Researcher: The binder, an antibody Fv, covers a largely helical surface of 7,8-dihydroneopterin aldolase from Pseudomonadota, along with adjoining loops and the target's C-terminal end.

The target sequence is: MKGVVTIKGLEPETVIGCYDWEREIKQRLVIDLAMTTDFSAAAKSDDLPDALDYAAISEHVIAFVEGTNFQLLEALSAAIATEIFQNWPVFQLRIDIDKPGAVKTASSVGVSLTVDRADVL

The starting Fv is: VH: QVQLVQSGAEVKKPGSSVKVSCKASGYSFDFRSISWVRQAPGQGLEWMGRIIALFDVPNYAQKFQGRVTITADKSTSTAYMELSSLRSEDTAVYYCARLSNDINMPNVMAYWGQGTTVTVSS VL: QSVLTQPPSASGTPGQRVTISCSGSSSNIGRNGVNWYQQLPGTAPKLLIYDNNKRPRGVPDRFSGSKSGTSASLAISGLQSEDEADYYCAAMESPLGYAVFGGGIKLTVL

This is the structural model for those sequences.
């Protein structure tokens, strides 16, 4: 029984972007995650330890992103995917990263990555 | 089958640097982190840091920050750990290790190199 | 000082059951699976137990693990002379995801 656990609106601050001024400041990102995992054990037991620990994943992703300084959102999204697949039993991952205010005429710009574990690991 | 083969033993003087290599085979080097763990004589295992080769993103234990540099060469599937300003207490066996691919074994160091003995003495 | 706490040594006689303890905190053992490594003299560590109580292929069923709160235990039943080794508990440290180890316990088989 596969299901999707979602986390919406993670807001780390990190160095991101190619321009010289971007290398000198931290920018707020908005990150959504959709993680495909096996629901079977949690659905049968109703026990917290059998569920994907979305609180731990949220804390890890924030801490990881805040310790990085990528230039491209594409690279950052792939790195987040690698971190999640290495540390949790996730089969497929959708990552949306928004960079609000990066383009003056847009409310935000961003990337969306959908990736299977087999494509990374 | 995953194999991690490390460079040979080294004898170093205090204040110098050592660079240990770890050549990986049997998997896609780019997508997996390589960790470095050391063990002083008669002591326990101590995590030093890691790198994800694809992104060239190292992470270091606070104790080694400023003295350790972990790098990767994707073209040769080789990770490196360089420790500078060596002291006698840096005498240890240095291991590289890799996490399991298994979805059911998250954050498990399932593959270890054979170890590299580094001796720091005058 | 190791992040996870283990007693420095333990001993037993062949055929007996020995329990090896490991103590951590809410940021490691309390949230994450516990792994156990066996290290024979002069060799690299070898995975013995993962995710608290699971055995990889090739590890005898006389090795078992358990976890309660922020503490973990490795039990060895039917103790054999080849079980004489150092044993390390390990877990992921949240939130950064690096590995933390116990100080190791030297098991002597008398």
């Amino acid at each position: 029984m596969k299901g999707v656990v979602t986390i919406k609106g993670l807001e780390p601050e990190t160095v991101i972007g190619c321009y010289d001024w971007e290398r000198e400041i931290k920018q707020r990102l908005v990150i959504d995650l959709a993680m495909t995992t096996d629901f079977s054990a949690a659905a049968k037991s109703d026990d917290l330890p059998d569920a994907l620990d979305y609180a731990a994943i949220s804390e890890h992703v924030i801490a990881f992103v805040e310790g990085t300084n990528f230039q491209l959102l594409e690279a950052l999204s792939a790195a987040i995917a690698t971190e999640i697949f290495q540390n949790w039993p996730v089969f497929q991952l959708r990552i949306d990263i928004d960079k609000p205010g990066a383009v003056k005429t847009a409310s935000s710009v961003g990337v969306s990555l959908t990736v299977d574990r087999a494509d990374v690991l | 089958q995953v194999q991690l083969v490390q460079s040979g033993a080294e004898v170093k003087k205090p204040g110098s640097s050592v660079k240990v290599s770890c050549k990986a085979s049997g998997y896609s080097f780019d997508f997996r982190s390589i960790s470095w763990v050391r063990q002083a004589p008669g002591q326990g295992l101590e995590w030093m840091g890691r790198i994800i080769a694809l992104f060239d993103v190292p992470n270091y234990a606070q104790k080694f920050q400023g003295r350790v540099t972990i790098t990767a060469d994707k073209s040769t599937s080789t990770a490196y750990m360089e420790l500078s300003s060596l002291r006698s207490e840096d005498t240890a066996v240095y291991y590289c290790a890799r996490l399991s691919n298994d979805i059911n074994m998250p954050n498990v160091m399932a593959y270890w190199g054979q170890g590299t003995t580094v001796t720091v003495s005058s | 000082q190791s992040v996870l706490t283990q007693p420095p040594s333990a001993s037993g006689t062949p055929g007996q059951r020995v329990t090896i303890s490991c103590s951590g905190s809410s940021s490691n053992i309390g949230r994450n699976g516990v792994n156990w490594y066996q290290q024979l003299p002069g060799t690299a560590p070898k995975l013995l137990i993962y995710d608290n109580n699971k055995r990889p292929r090739g590890v005898p069923d006389r090795f078992s693990g358990s976890k309660s709160g922020t503490s973990a235990s490795l039990a060895i039943s039917g103790l054999q002379s080849e079980d004489e080794a150092d044993y390390y508990c390990a877990a992921m440290e949240s939130p950064l995801g690096y590995a933390v180890f116990g100080g190791g316990i030297k098991l002597t088989v008398l």

Modeller: All structures and binding effects here are computed, not measured. Numbering is sequential along each chain.

Researcher: Heavy-chain Arg32 in CDR-H1 rests against target Leu121. Does R32V hurt or help binding?

Modeller: Neither, by prediction. Valine only grazes target Gln86, which suggests the arginine's contact is dispensable. The baseline, our best design so far, stays.

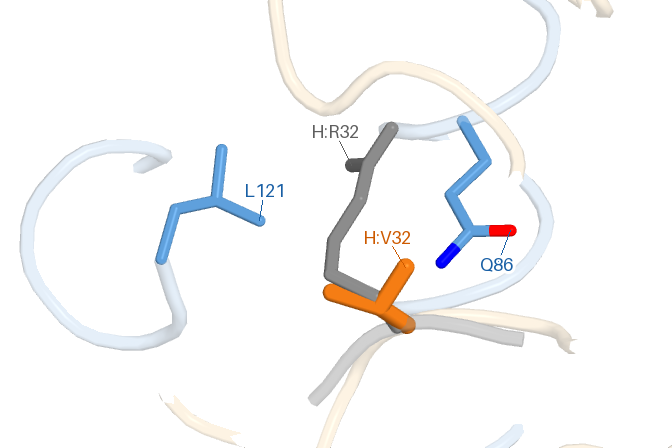
Heavy-chain R32V near target Gln86 and Leu121, with the old side chain gray, the new one orange and target residues blue. These views use one predicted model apiece and draw its polar contacts as dashes; some don't hold up in repeat predictions, and the text doesn't count them.

Researcher: Heavy-chain Phe31 lies against target Val120. Can F31V be regarded as beneficial?

Modeller: No, it is predicted to be inconsequential. Valine touches target Val120 and Leu121, and its backbone hydrogen-bonds to Gln86. A smaller hydrophobe apparently suffices.

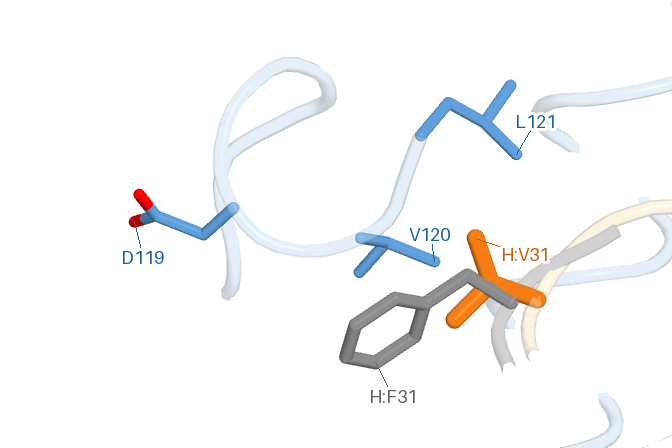
Heavy-chain F31V near target Asp119, Val120 and Leu121.

Researcher: What consequence does heavy-chain F31I have, replacing the same ring on target Val120?

Modeller: Predicted binding is essentially unchanged. Isoleucine finds no stable contact, so this side chain probably contributes little.

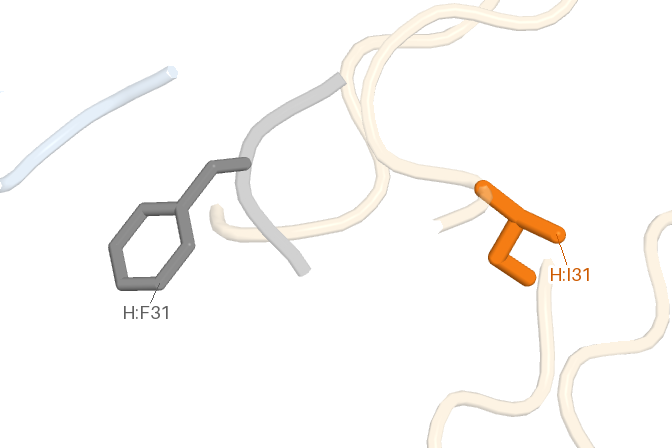
Heavy-chain F31I, with the old binder overlaid on the new pose.

Researcher: Light-chain Pro95 in CDR-L3 touches target Glu59 and Ala63, with a backbone hydrogen bond to His60. Is binding gained or reduced with P95W?

Modeller: Neither, in the model. Tryptophan only brushes target Glu59 and His60, and light-chain Leu96 leaves target Ala63. The contacts don't explain why those losses are tolerated.

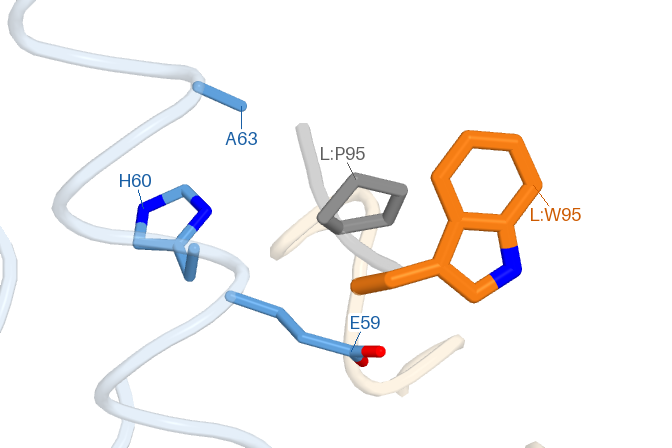
Light-chain P95W near target Glu59, His60 and Ala63.

Researcher: Heavy-chain F31Y adds a hydroxyl to the ring on target Val120. Should I worry about binding?

Modeller: No, it is expected to leave binding alone. Tyrosine keeps that contact, and its backbone hydrogen-bonds to target Gln86. The position seems permissive, and the baseline retains phenylalanine.

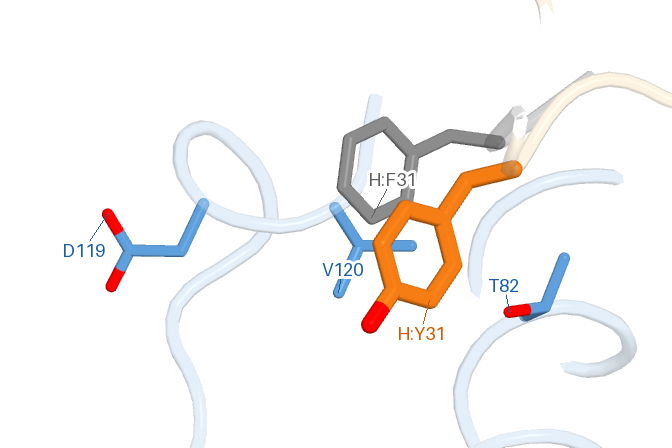
Heavy-chain F31Y near target Thr82, Asp119 and Val120.

Researcher: Heavy-chain Ile103 in CDR-H3 sits against target Pro89, Val90, Phe91 and Arg117. Does I103P hurt or help?

Modeller: It hurts predicted binding badly. The mutant cannot be placed reliably on the target, so its contacts are unknown. Proline probably fills this largely hydrophobic patch poorly, and its restricted backbone may distort the loop.

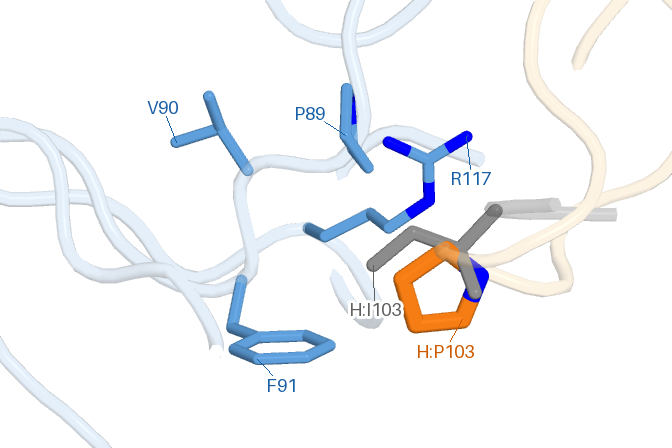
Heavy-chain I103P with target Pro89, Val90, Phe91 and Arg117.

Researcher: Heavy-chain Ser33 in CDR-H1 hydrogen-bonds to target Gln86. Is S33N beneficial?

Modeller: No, the computed outcome is about the same. Asparagine merely skims target Glu83 and Gln86, while heavy-chain Ile52 trades target Thr82 for Phe64. The serine's bond appears nonessential.

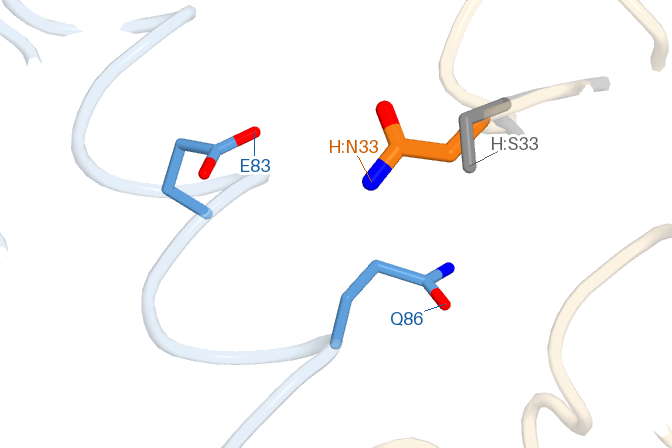
Heavy-chain S33N near target Glu83 and Gln86.

Researcher: Heavy-chain Ile52 in CDR-H2 contacts target Thr82 and Glu83. What does I52L do to binding?

Modeller: Nothing appreciable is predicted. Leucine meets target Ala79 and Thr82, plausibly an even exchange between similar hydrophobes. The starting design remains the baseline.

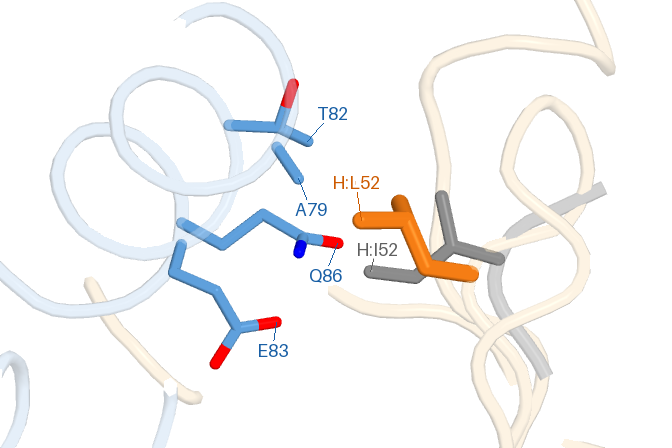
Heavy-chain I52L near target Ala79, Thr82, Glu83 and Gln86.

Researcher: Light-chain Asn32 in CDR-L1 has no consistent target contact. Is binding gained or reduced with N32Y?

Modeller: Gained, by prediction, and this mutant becomes the baseline. Tyrosine reaches target Ala56. Its broad ring probably covers a small nonpolar surface that the shorter asparagine leaves open.

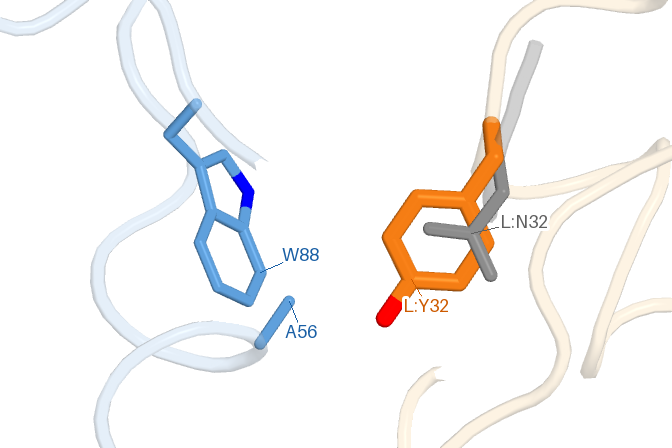
Light-chain N32Y near target Ala56 and Trp88.

Researcher: Heavy-chain Pro58 in CDR-H2 makes no lasting target contact. Should I worry about P58T?

Modeller: No, it is predicted to enhance binding, and it joins the baseline. Threonine makes no lasting contact either, but light-chain Leu96 gains target Phe64, and light-chain Tyr98 touches and hydrogen-bonds to target His60. Meanwhile heavy-chain Asn107 loses its hydrogen bond to target Asn87, and light-chain Met92 and Pro95 leave target Trp88 and Glu59, respectively. The effect looks indirect: removing proline may free the backbone and let the Fv settle differently.

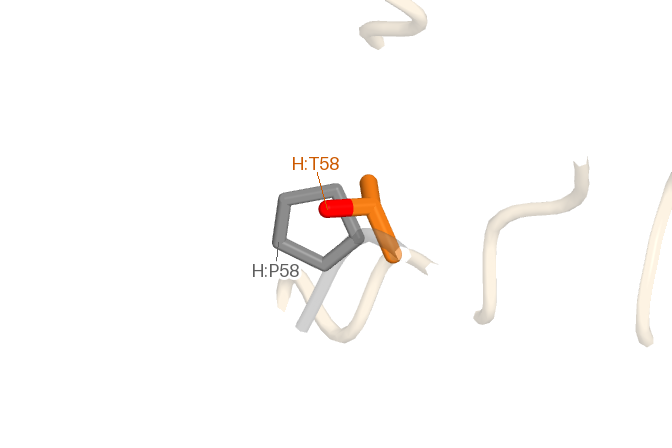
Heavy-chain P58T, with no target residue near enough to draw.

Researcher: Light-chain Ser94 in CDR-L3 just brushes target Glu59. Does S94Y hurt or help?

Modeller: It hurts modelled binding, so serine stays. Tyrosine lies against target Ala56 and Glu59 and hydrogen-bonds to the latter. However, light-chain Arg31 and Tyr32 both lose target Ala56, and heavy-chain Phe31 loses the backbone bond it makes to target Gln86 in this baseline. The new ring probably displaces neighbours from a spot already occupied.

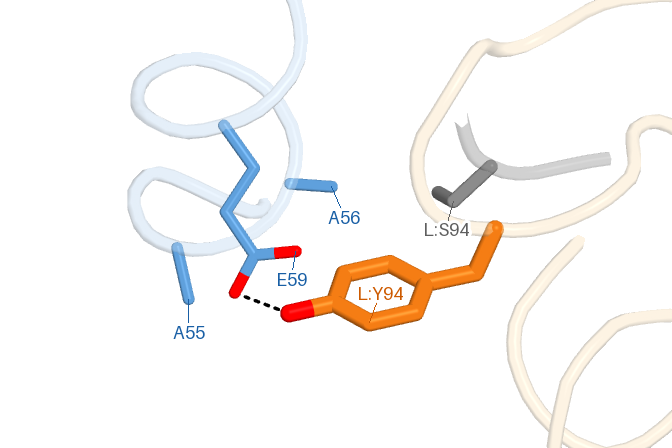
Light-chain S94Y near target Ala55, Ala56 and Glu59.

Researcher: Heavy-chain Val57 in CDR-H2 now nestles against target Phe64 and Phe70. Can V57F be considered beneficial?

Modeller: No, it is predicted to be detrimental and is not kept. Phenylalanine retains target Phe64 but exchanges Phe70 for Thr68, and light-chain Tyr98 loses its packing against target Glu83. The ring may be too bulky for the space valine fills.

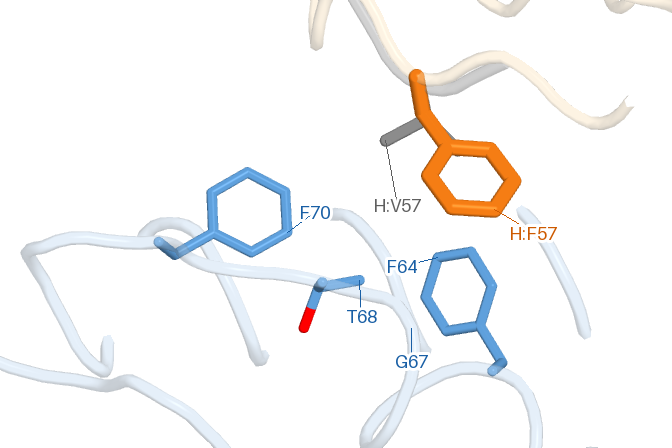
Heavy-chain V57F near target Phe64, Gly67, Thr68 and Phe70.

Researcher: Light-chain Met92 in CDR-L3 leans on target Asn87. What follows from M92L?

Modeller: Predicted binding becomes weaker, so methionine remains. Leucine holds no stable contact, probably because its shorter, branched side chain lacks methionine's flexible reach.

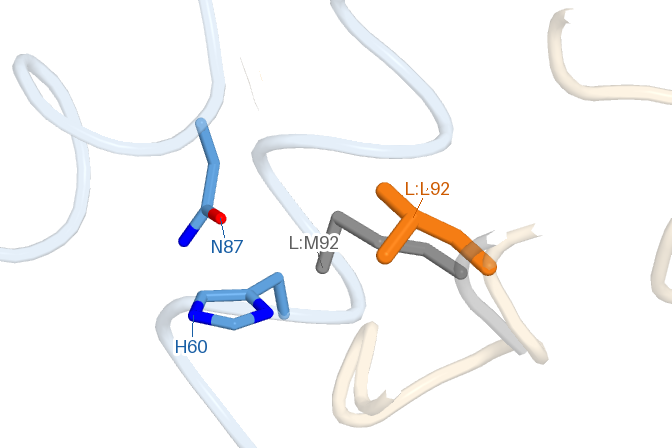
Light-chain M92L near target His60 and Asn87.

Researcher: Light-chain Tyr32 covers target Ala56. Is binding gained or reduced with Y32M?

Modeller: Reduced, in the prediction, and tyrosine stays. Methionine touches target Trp88 instead. Heavy-chain Asn101 gains target Leu121 and light-chain Pro95 regains target Glu59, but heavy-chain Ile103 loses target Val90, light-chain Leu96 loses target Ala63, and heavy-chain Phe31 loses its backbone bond to target Gln86. Both asparagine and methionine miss target Ala56, which suggests that covering it matters.

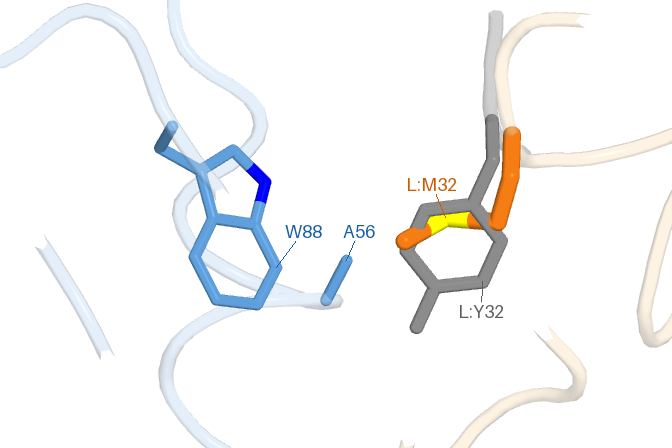
Light-chain Y32M near target Ala56 and Trp88.

Researcher: Heavy-chain Arg32 still rests on target Leu121. Should I worry about R32Q?

Modeller: No, binding is expected to improve, and this mutant becomes the baseline. Glutamine only grazes target Gln86 and Leu121. Heavy-chain Asn101 picks up target Leu121, heavy-chain Asn107 recovers its hydrogen bond to target Asn87, and light-chain Pro95 returns to target Glu59. Hydrogen bonds from the heavy-chain Ser33 backbone to target Gln86 and from light-chain Tyr98 to target His60 disappear. A neutral, polar side chain may let CDR-H3 settle better. Valine here makes no predicted difference on the starting design, so removing arginine may not be enough, though the baselines differ.

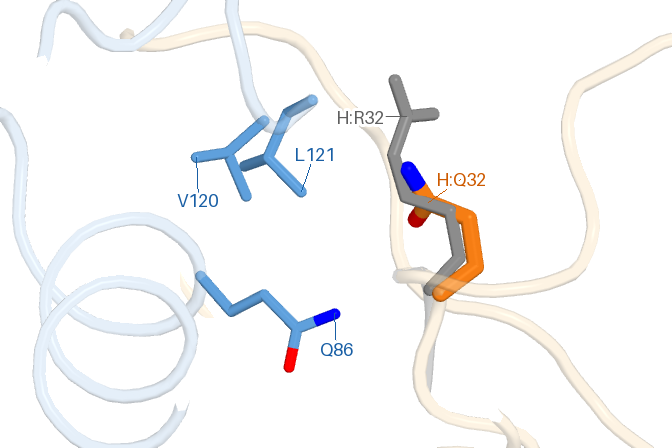
Heavy-chain R32Q near target Gln86, Val120 and Leu121.

Researcher: Which mutant ranks best overall?

Modeller: The one combining light-chain N32Y with heavy-chain P58T and R32Q. It is predicted to bind far better than the start, with a confidently modelled interface.

Its sequence is: VH: QVQLVQSGAEVKKPGSSVKVSCKASGYSFDFQSISWVRQAPGQGLEWMGRIIALFDVTNYAQKFQGRVTITADKSTSTAYMELSSLRSEDTAVYYCARLSNDINMPNVMAYWGQGTTVTVSS VL: QSVLTQPPSASGTPGQRVTISCSGSSSNIGRYGVNWYQQLPGTAPKLLIYDNNKRPRGVPDRFSGSKSGTSASLAISGLQSEDEADYYCAAMESPLGYAVFGGGIKLTVL

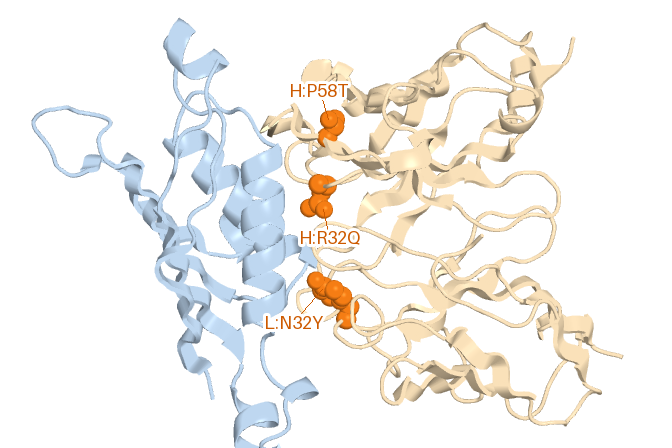
The final complex, with the target pale blue, the binder pale orange and side chains that differ from the start as orange spheres.

Researcher: What does this target want from a binder?

Modeller: The predictions favor hydrophobic side chains sized to their sites: branched heavy-chain Ile103 on the target patch around Val90 and Phe91, compact heavy-chain Val57 against target Phe64 and Phe70, flexible light-chain Met92 at target Asn87, and aromatic light-chain Tyr32 on target Ala56 and Trp88. They also favor heavy-chain Thr58 and Gln32, probably indirectly.

The modelled interface also pairs heavy-chain Arg50 with target Glu83 and light-chain Arg31 with target Asp53 and Glu59 in salt bridges. Heavy-chain Phe55 covers target Phe70, Ala78 and Ala79, and heavy-chain Asn107 hydrogen-bonds to target Gln86 and Asn87, although no mutant tests these positions.

Heavy-chain position 31 tolerates varied hydrophobes without predicted gain. The predictions disfavor proline at heavy-chain 103, bulky rings at heavy-chain 57 or light-chain 94, leucine at light-chain 92, and methionine at light-chain 32.